Side-chain preferences of an antibody Fv against an archaeal RelE/ParE family toxin

A tyrosine on a target helix, flanked by glutamates and hydrophobic side chains, is the landmark of the site examined here. The target is a type II toxin-antitoxin system RelE/ParE family toxin from a Candidatus Bathyarchaeota archaeon, possibly a single domain of it. Every structure and binding outcome described here comes from computation, and none from measurement.

Target sequence: MGKAKYSLAVTKRFKKSFEKLPKDVQERVYEKLILLLENPHLGIRLRGELSGLYRLRVGDYRVIYAIDKEKRLIVLLDVGHRRRIY

Starting Fv: VH: QVQLVQSGAEVKKPGASVKVSCKASGYTFTDYLISWVRQAPGQGIEWMGWISEKLRKANYAQKVQGRVTMTTDRSTSTAYMDLRSLRSDDTAVYYCARGHLGGGLRKKKKDNKYVWGQGTTVTVSS VL: DVVMTQSPLSLPVTLGQPASISCRSSQSLVHPLAGMLLNWFQQRPGQSPRRLIYKASNRDSGVPDRFSGSGSGTDFTLKISRVEAEDVGFYYCMQTLQLTHTFGGGTKVEIK

Computed backbone of the complex, before any changes:
């Protein structure tokens, strides 16, 4: 009731990467995004070339996202296995 | 085989509390949420809330917010719904159900199945 | 909360004939990753509910193919192509797009 809720925005890259995930991983990512919407800073803030972005851990997978505070949006940028997404 | 078995019928007086149990078997308990609904005599289904052990989160219907607590015990694969300050209009059949927060994204159709307990009749009368 | 409105409230049907139940939501049920998060449940007299349809159009395993779901955005339909005696009972739609899940008011299907 106090804070305006965040909404999800999904990039084309995220959607393509998400669709390639095993279905059970897709479900786990979906469930974790519920928590992310309630706490946009649930992920780790990234440094270096990805400075200003965040990384959310989902088992062996990672979601890369940005927070747009003005529009109250969490922008999902990419998802993939931890060894392939940096 | 996925199964949810609920505790037996309860008769309570107004102002008392009731705690209904829902024991799950045949699947990994923490992979799914447990939803609770109720159905008063001759009425439709009313959603009361859900609890997810995995997400460490419960969400309650506003109508029962403040009077209901949903918990789980991972070691026994059992969910509980505790409703306090009972009123006569809480008389209903209470159901637990295995669901998931996702939109049925699992590969196997049986893993997306919504499975119901047998129901627990709670009667609140003076 | 998302309000779910079903029509009709009571649906007398003739055996072997088609039946159609409507469900309308107060807001779109489309999720950008999961699609349309609308479910249909059947409750036969004296029984627990069972789910027939998930994600608007997907039949659960064991559900006869005479049941089908369709719809878009805010308007959804459950159809029974040829009603059988065991189809008597109540039918409910339910949305799971929001964390607060909500059911429609129900539709009673009965043989006339």
């Amino acid at each position: 009731m106090g804070k305006a809720k965040y909404s999800l925005a999904v990039t084309k890259r995220f959607k393509k990467s998400f669709e390639k995930l095993p279905k059970d991983v897709q479900e786990r990512v979906y469930e974790k995004l519920i928590l992310l919407l309630e706490n946009p800073h649930l992920g780790i803030r990234l440094r270096g070339e990805l400075s200003g972005l965040y990384r959310l851990r989902v088992g062996d997978y990672r979601v890369i996202y940005a927070i747009d505070k003005e529009k109250r949006l969490i922008v999902l940028l990419d998802v993939g296995h931890r060894r392939r997404i940096y | 085989q996925v199964q949810l078995v609920q505790s037996g019928a309860e008769v309570k007086k107004p102002g008392a509390s009731v705690k209904v149990s829902c024991k799950a078997s045949g699947y990994t308990f923490t992979d799914y949420l447990i939803s609770w609904v109720r159905q008063a005599p001759g009425q439709g289904i009313e959603w009361m809330g859900w609890i997810s052990e995995k997400l460490r989160k419960a969400n309650y219907a506003q109508k029962v917010q403040g009077r209901v607590t949903m918990t789980t015990d991972r070691s026994t694969s059992t969910a509980y719904m505790d409703l306090r300050s009972l009123r006569s209009d809480d008389t209903a059949v209470y159901y637990c159900a295995r669901g998931h927060l996702g939109g049925g994204l699992r590969k196997k159709k049986k893993d997306n199945k919504y499975v119901w307990g047998q129901g627990t009749t709670v009667t609140v009368s003076s | 909360d998302v309000v779910m409105t079903q029509s009709p409230l009571s649906l007398p049907v003739t055996l072997g004939q088609p039946a159609s139940i409507s469900c309308r939501s107060s807001q779109s049920l489309v999720h950008p990753l999961a699609g349309m998060l609308l479910n249909w449940f059947q409750q036969r007299p004296g029984q627990s509910p069972r789910r027939l349809i998930y994600k608007a159009s997907n039949r659960d395993s064991g559900v006869p193919d005479r049941f089908s779901g369709s719809g878009s955005g805010t308007d959804f339909t459950l159809k029974i192509s040829r009603v059988e005696a065991e189809d008597v009972g109540f039918y409910y739609c339910m949305q799971t797009l929001q964390l607060t899940h909500t059911f429609g008011g129900g539709t009673k299907v009965e043989i006339k």

Heavy-chain residues carry the prefix H:, light-chain residues L:, and target residues none. Numbering is sequential along each chain rather than following an antibody scheme. Each variant is made from, and compared with, the best design so far, called the template.

The tyrosine, Tyr30, is contacted in the starting model by H:Leu105 of CDR-H3 and by L:His31 and L:Ala34 of CDR-L1. H:Leu105 also rests against Phe18, Gln26 and Glu27, with a backbone hydrogen bond to the last. L:Leu33 covers Val10, Phe14 and Phe18, while H:Leu101 and L:Leu99 meet Ile34. In CDR-H2, H:Lys54 and H:Lys57 form salt bridges with Glu31 and Glu38, respectively.

(1) With H:p.Lys57Tyr, predicted binding is weaker. The lysine lies along Glu38 and pairs with its carboxylate, whereas the tyrosine only grazes it. A neutral ring cannot replace that charge pairing, which probably accounts for the loss.

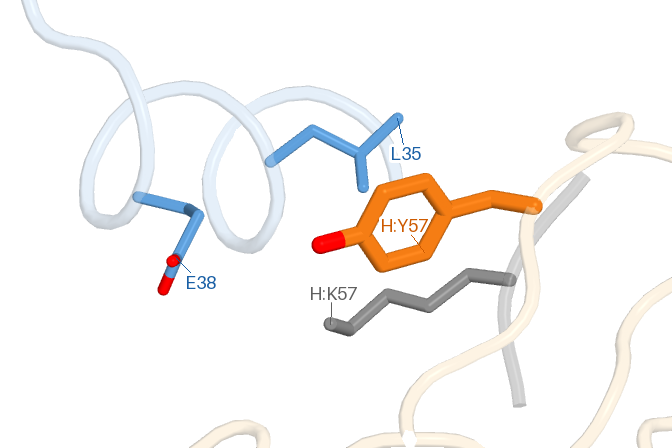
H:p.Lys57Tyr beside Leu35 and Glu38, with the old side chain in gray, the new one in orange and target residues in blue. In every panel, a dashed line is a polar contact in that particular model; the text follows the consensus of the predictions, so the two can differ.

(2) H:p.Leu105Val makes the modelled interface deteriorate. The shorter, β-branched valine keeps contact with Glu27 but gives up Phe18, Gln26, Tyr30 and the backbone hydrogen bond. The pose shifts: H:Arg106 takes over Phe18 and the bond to Glu27, and H:Leu101 reaches Leu35, but the H:Lys57–Glu38 salt bridge and the L:Leu99–Ile34 contact disappear. The cost may lie in this wider rearrangement.

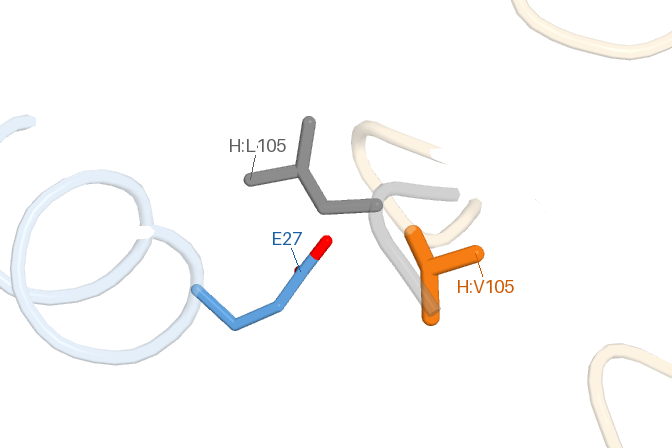
H:p.Leu105Val near Glu27, with the old binder superimposed on the new pose.

(3) After H:p.Leu105Glu, predicted binding is essentially unchanged. The glutamate gives up the leucine's packing and only brushes Lys23, Asp24 and Glu27, while H:His100 gains contact with Glu27. The contacts do not readily explain this tolerance, although the pose is retained, unlike with valine.

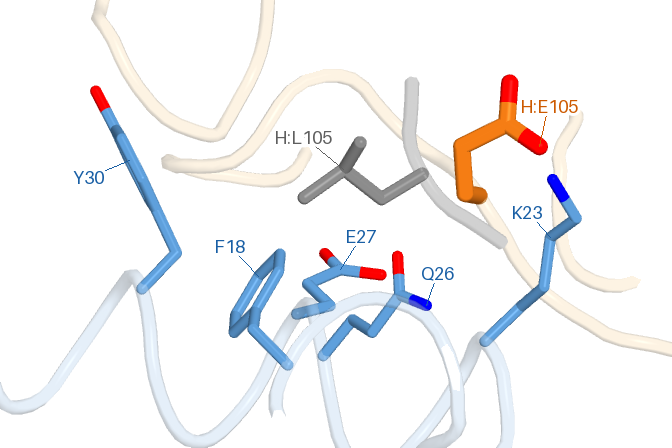
H:p.Leu105Glu with Phe18, Lys23, Gln26, Glu27 and Tyr30.

(4) Combining H:p.Leu105Ile with L:p.Leu33Ile greatly reduces predicted binding. H:Ile105 retains Glu27 and Tyr30 but loses Phe18, Gln26 and the backbone bond. L:Ile33 keeps the leucine's partners and adds the target's Leu33. The pose shifts, again sacrificing the Glu38 salt bridge and the L:Leu99–Ile34 contact, despite new contacts with Leu35 and Tyr30. The resemblance to variant 2 suggests that β-branching suits H:105 poorly, but the two mutations cannot be separated.

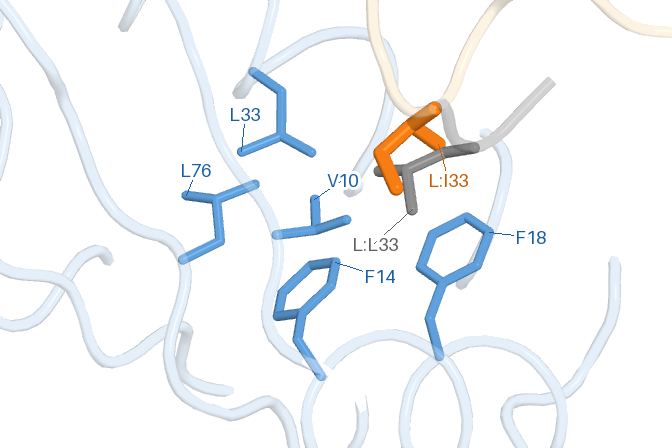
L:p.Leu33Ile among the target's Val10, Phe14, Phe18, Leu33 and Leu76.

(5) H:p.Leu105Arg leaves predicted binding about the same. The arginine abandons the leucine's contacts and makes only a glancing one with Lys23. Since either charge is tolerated, the leucine's packing seems dispensable in this template as long as the rest of the interface stays in place.

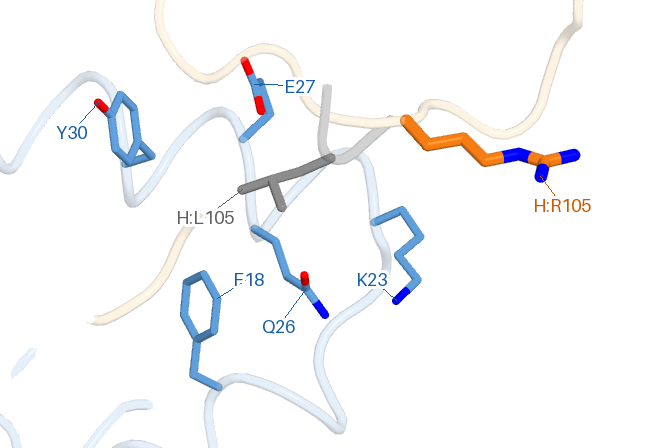
H:p.Leu105Arg with Phe18, Lys23, Gln26, Glu27 and Tyr30.

(6) Predicted binding is far weaker with L:p.Pro32Phe and L:p.Leu37Phe together. In the template, L:Pro32 sits against Val10 and L:Leu37 lies at the fringe of Tyr30. The variant has no reliable docked arrangement, so new contacts cannot be assigned. Two added rings may crowd CDR-L1, or losing the proline may loosen it.

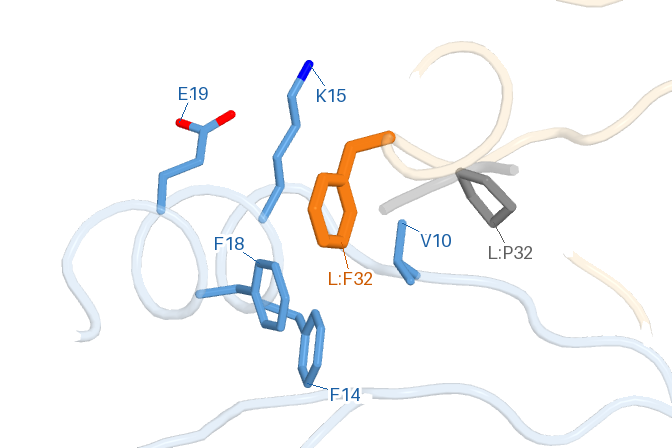
L:p.Pro32Phe near Val10, Phe14, Lys15, Phe18 and Glu19.

(7) Under H:p.Lys57Phe and H:p.Leu105Arg, the modelled interface deteriorates severely. No trustworthy placement of the Fv emerges. Because the arginine alone is tolerated, suspicion falls on the phenylalanine, which cannot pair with Glu38, or on giving up that pairing and the leucine's packing at once.

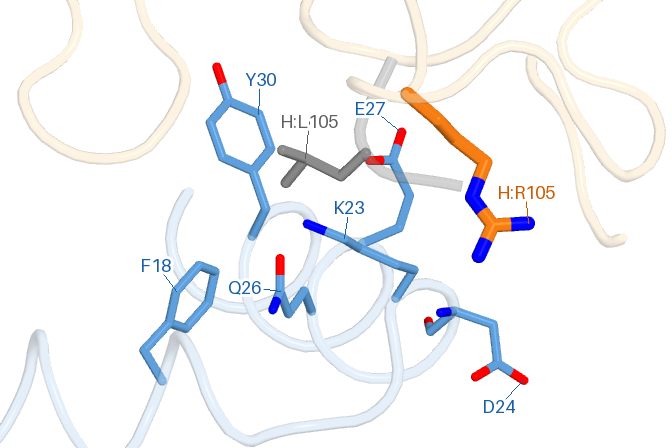
H:p.Leu105Arg with Phe18, Lys23, Asp24, Gln26, Glu27 and Tyr30, the variant being superimposed on the earlier design's pose.

(8) With H:p.His100Pro and H:p.Leu105Phe, predicted binding is stronger. The phenylalanine preserves the leucine's contacts with Phe18, Gln26, Glu27 and Tyr30, including the backbone bond, and its broad ring plausibly fits this partly aromatic surface more fully. The proline lightly touches Glu27, where the histidine has no stable contact, and may stiffen CDR-H3. Neither can be credited alone, and both pass into the new template.

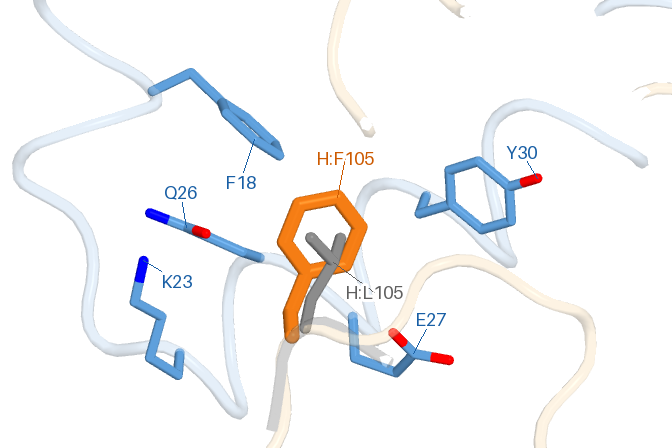
H:p.Leu105Phe with Phe18, Lys23, Gln26, Glu27 and Tyr30.

(9) H:p.Phe105Leu paired with L:p.Leu33Phe leaves predicted binding much reduced. The restored leucine holds Gln26, Glu27 and Tyr30 but lacks Phe18 and the backbone bond. L:Phe33 keeps Val10, Phe14 and Phe18 and extends to the target's Leu33 and Leu76. Wider hydrophobic contact therefore does not guarantee a gain; since both binder positions border Phe18, enlarging one may displace the other.

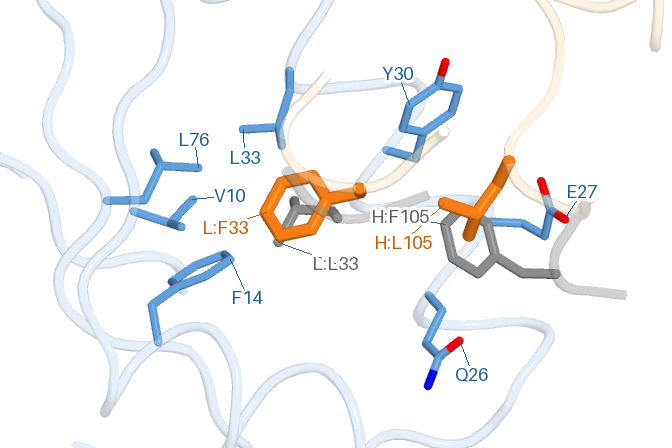
L:p.Leu33Phe and H:p.Phe105Leu with the target's Val10, Phe14, Gln26, Glu27, Tyr30, Leu33 and Leu76.

(10) H:p.Lys113Glu improves the modelled interface. Neither side chain makes lasting contact with the target, so the effect appears indirect. H:Arg106 gains a salt bridge with Glu27, while L:Ala34 leaves Tyr30. A negative charge in this lysine-rich CDR-H3 may ease internal repulsion and help position the arginine. This variant becomes the template.

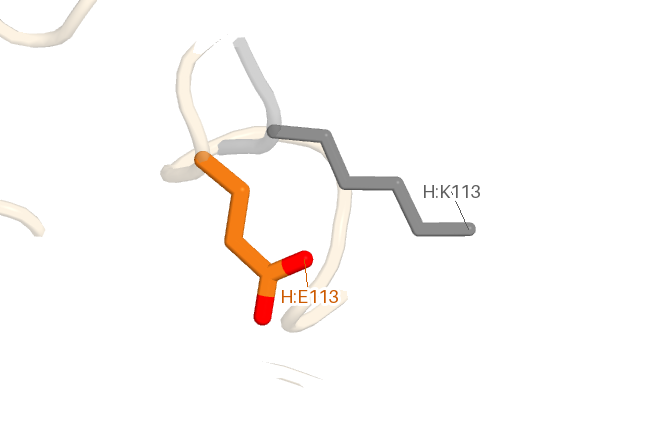
H:p.Lys113Glu, with no target residue close enough to be drawn.

(11) When H:p.Lys57Ile accompanies H:p.Phe105Leu, predicted binding is far weaker. The isoleucine contacts Leu35 in place of pairing with Glu38, and the leucine retains only Tyr30 from the phenylalanine's partners. Both heavy-chain loops thus lose contacts, and the share of each mutation is unresolved.

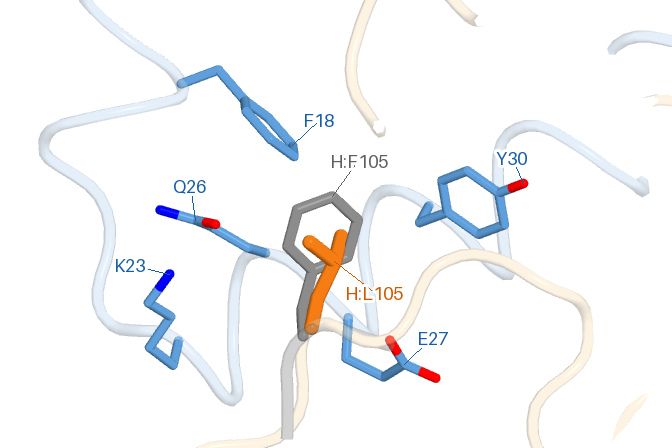
H:p.Phe105Leu with Phe18, Lys23, Gln26, Glu27 and Tyr30.

(12) H:p.Arg56Gly with L:p.Thr100Pro reduces predicted binding. Neither position, in CDR-H2 and CDR-L3 respectively, engages the target steadily before or after. However, H:Arg106 exchanges its salt bridges to Glu27 and Glu31 for one to Asp24, and L:Leu99 leaves Ile34. New contacts from H:Leu101 to Glu31 and from L:Pro32 to Leu8 apparently do not compensate.

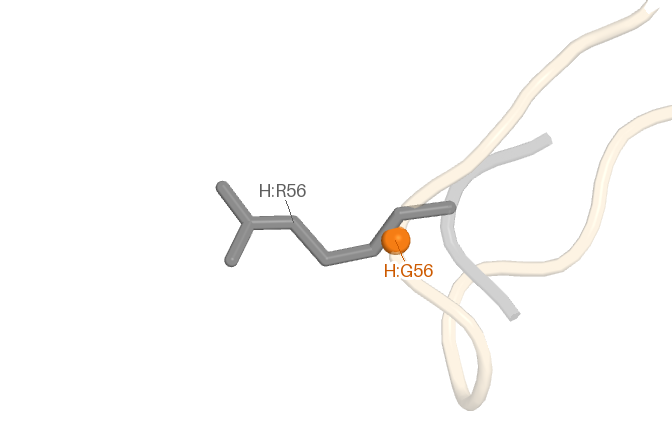
H:p.Arg56Gly, with no target residue within drawing range.

(13) The modelled interface deteriorates with H:p.Asp111Glu and L:p.Thr100Pro. Both original residues lack stable target contacts; the longer glutamate now brings its negative charge near Glu27, and the proline skims Lys5. The H:Lys57–Glu38 and H:Arg106–Glu27 salt bridges break. Hydrogen bonds from H:Asn59 to Glu38 and from the H:Arg106 backbone to Glu27 appear, but seem inadequate substitutes.

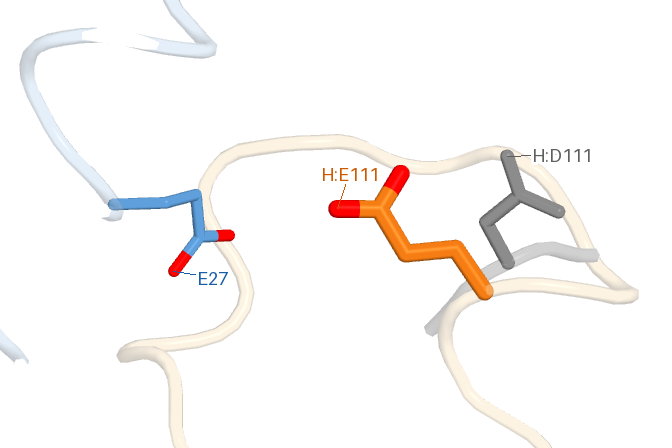
H:p.Asp111Glu next to Glu27.

(14) For L:p.Thr100Pro alone, predicted binding is weaker. The position still makes no persistent target contact, yet H:Arg106 loses its salt bridges with Glu27 and Glu31. Proline restricts the backbone and may alter how CDR-L3 supports CDR-H3. This mutation could by itself account for the declines in variants 12 and 13.

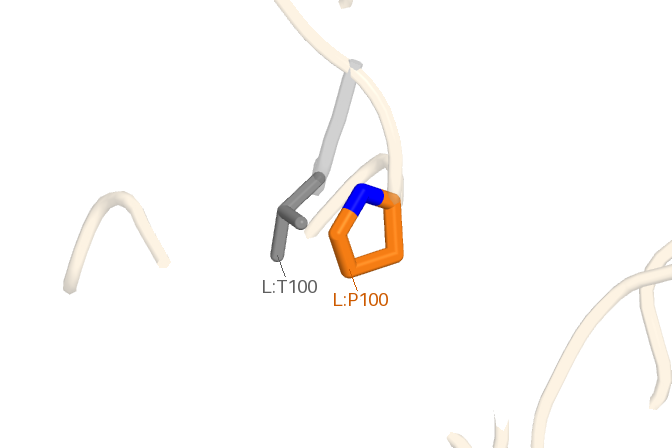
L:p.Thr100Pro, with no target residue near enough to appear.

(15) H:p.Arg56Gly and H:p.Asp111Glu together leave predicted binding effectively unchanged. Neither position contacts the target steadily, and H:Glu111 shows no close approach to Glu27 here. Their tolerance without the proline further implicates L:p.Thr100Pro in the earlier pairs.

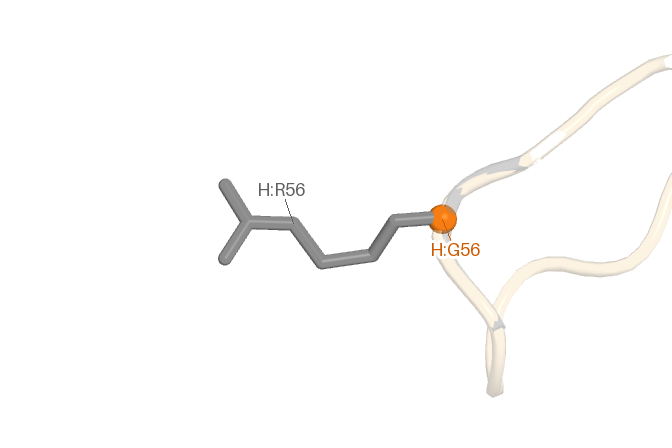
H:p.Arg56Gly, with no target residue close enough to be shown.

(16) With H:p.Arg56Gly and H:p.Lys57Tyr, predicted binding is reduced. H:56 remains out of contact, while the tyrosine settles against Leu35 and forfeits the lysine's salt bridge to Glu38. Given variants 1 and 15, the loss of the lysine is the likelier cause.

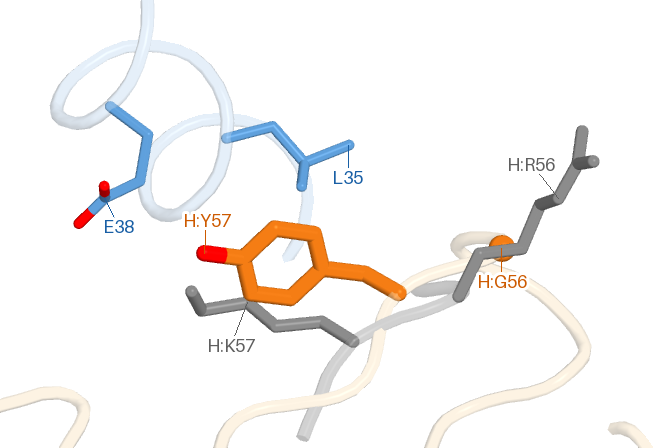
H:p.Lys57Tyr and H:p.Arg56Gly with Leu35 and Glu38.

The best design overall is variant 10, which carries H:p.His100Pro, H:p.Leu105Phe and H:p.Lys113Glu. Its predicted binding is far stronger than that of the starting Fv, and its interface is modelled with confidence.

Final Fv: VH: QVQLVQSGAEVKKPGASVKVSCKASGYTFTDYLISWVRQAPGQGIEWMGWISEKLRKANYAQKVQGRVTMTTDRSTSTAYMDLRSLRSDDTAVYYCARGPLGGGFRKKKKDNEYVWGQGTTVTVSS VL: DVVMTQSPLSLPVTLGQPASISCRSSQSLVHPLAGMLLNWFQQRPGQSPRRLIYKASNRDSGVPDRFSGSGSGTDFTLKISRVEAEDVGFYYCMQTLQLTHTFGGGTKVEIK

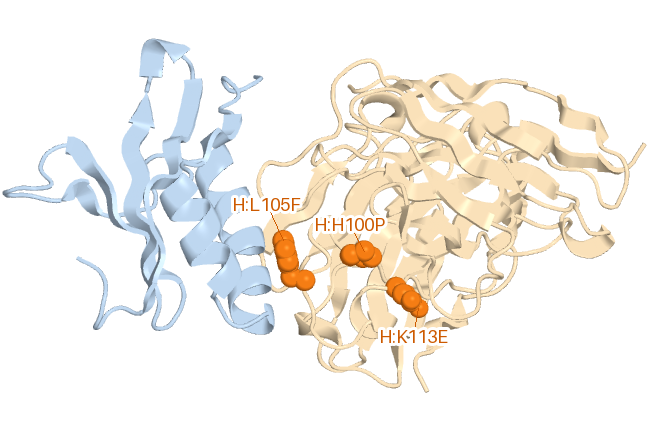
The final complex, with the target in pale blue, the binder in pale orange and the side chains that differ from the start as orange spheres.

For this target, the predictions favor positive charges along the acidic helix: H:Lys57 at Glu38, H:Arg106 at Glu27 and Glu31, and the untested H:Lys54 at Glu31. Against Phe18 and Tyr30 they favor phenylalanine at H:105, supported only in combination with H:Pro100. Glutamate at H:113 helps from outside the interface. The remaining hydrophobic surface is covered by the original residues: L:Pro32 on Val10, L:Leu33 on Val10, Phe14 and Phe18, H:Leu101 and L:Leu99 on Ile34, and H:Leu55 on Leu35.

The predictions disfavor aromatic or aliphatic replacements for H:Lys57, β-branching at H:105 and proline at L:100. Added bulk or altered branching in CDR-L1 also fares poorly, although it is tested only in paired mutations. Extra hydrophobic contact is not expected to repay the loss of the salt bridges to the target's glutamates.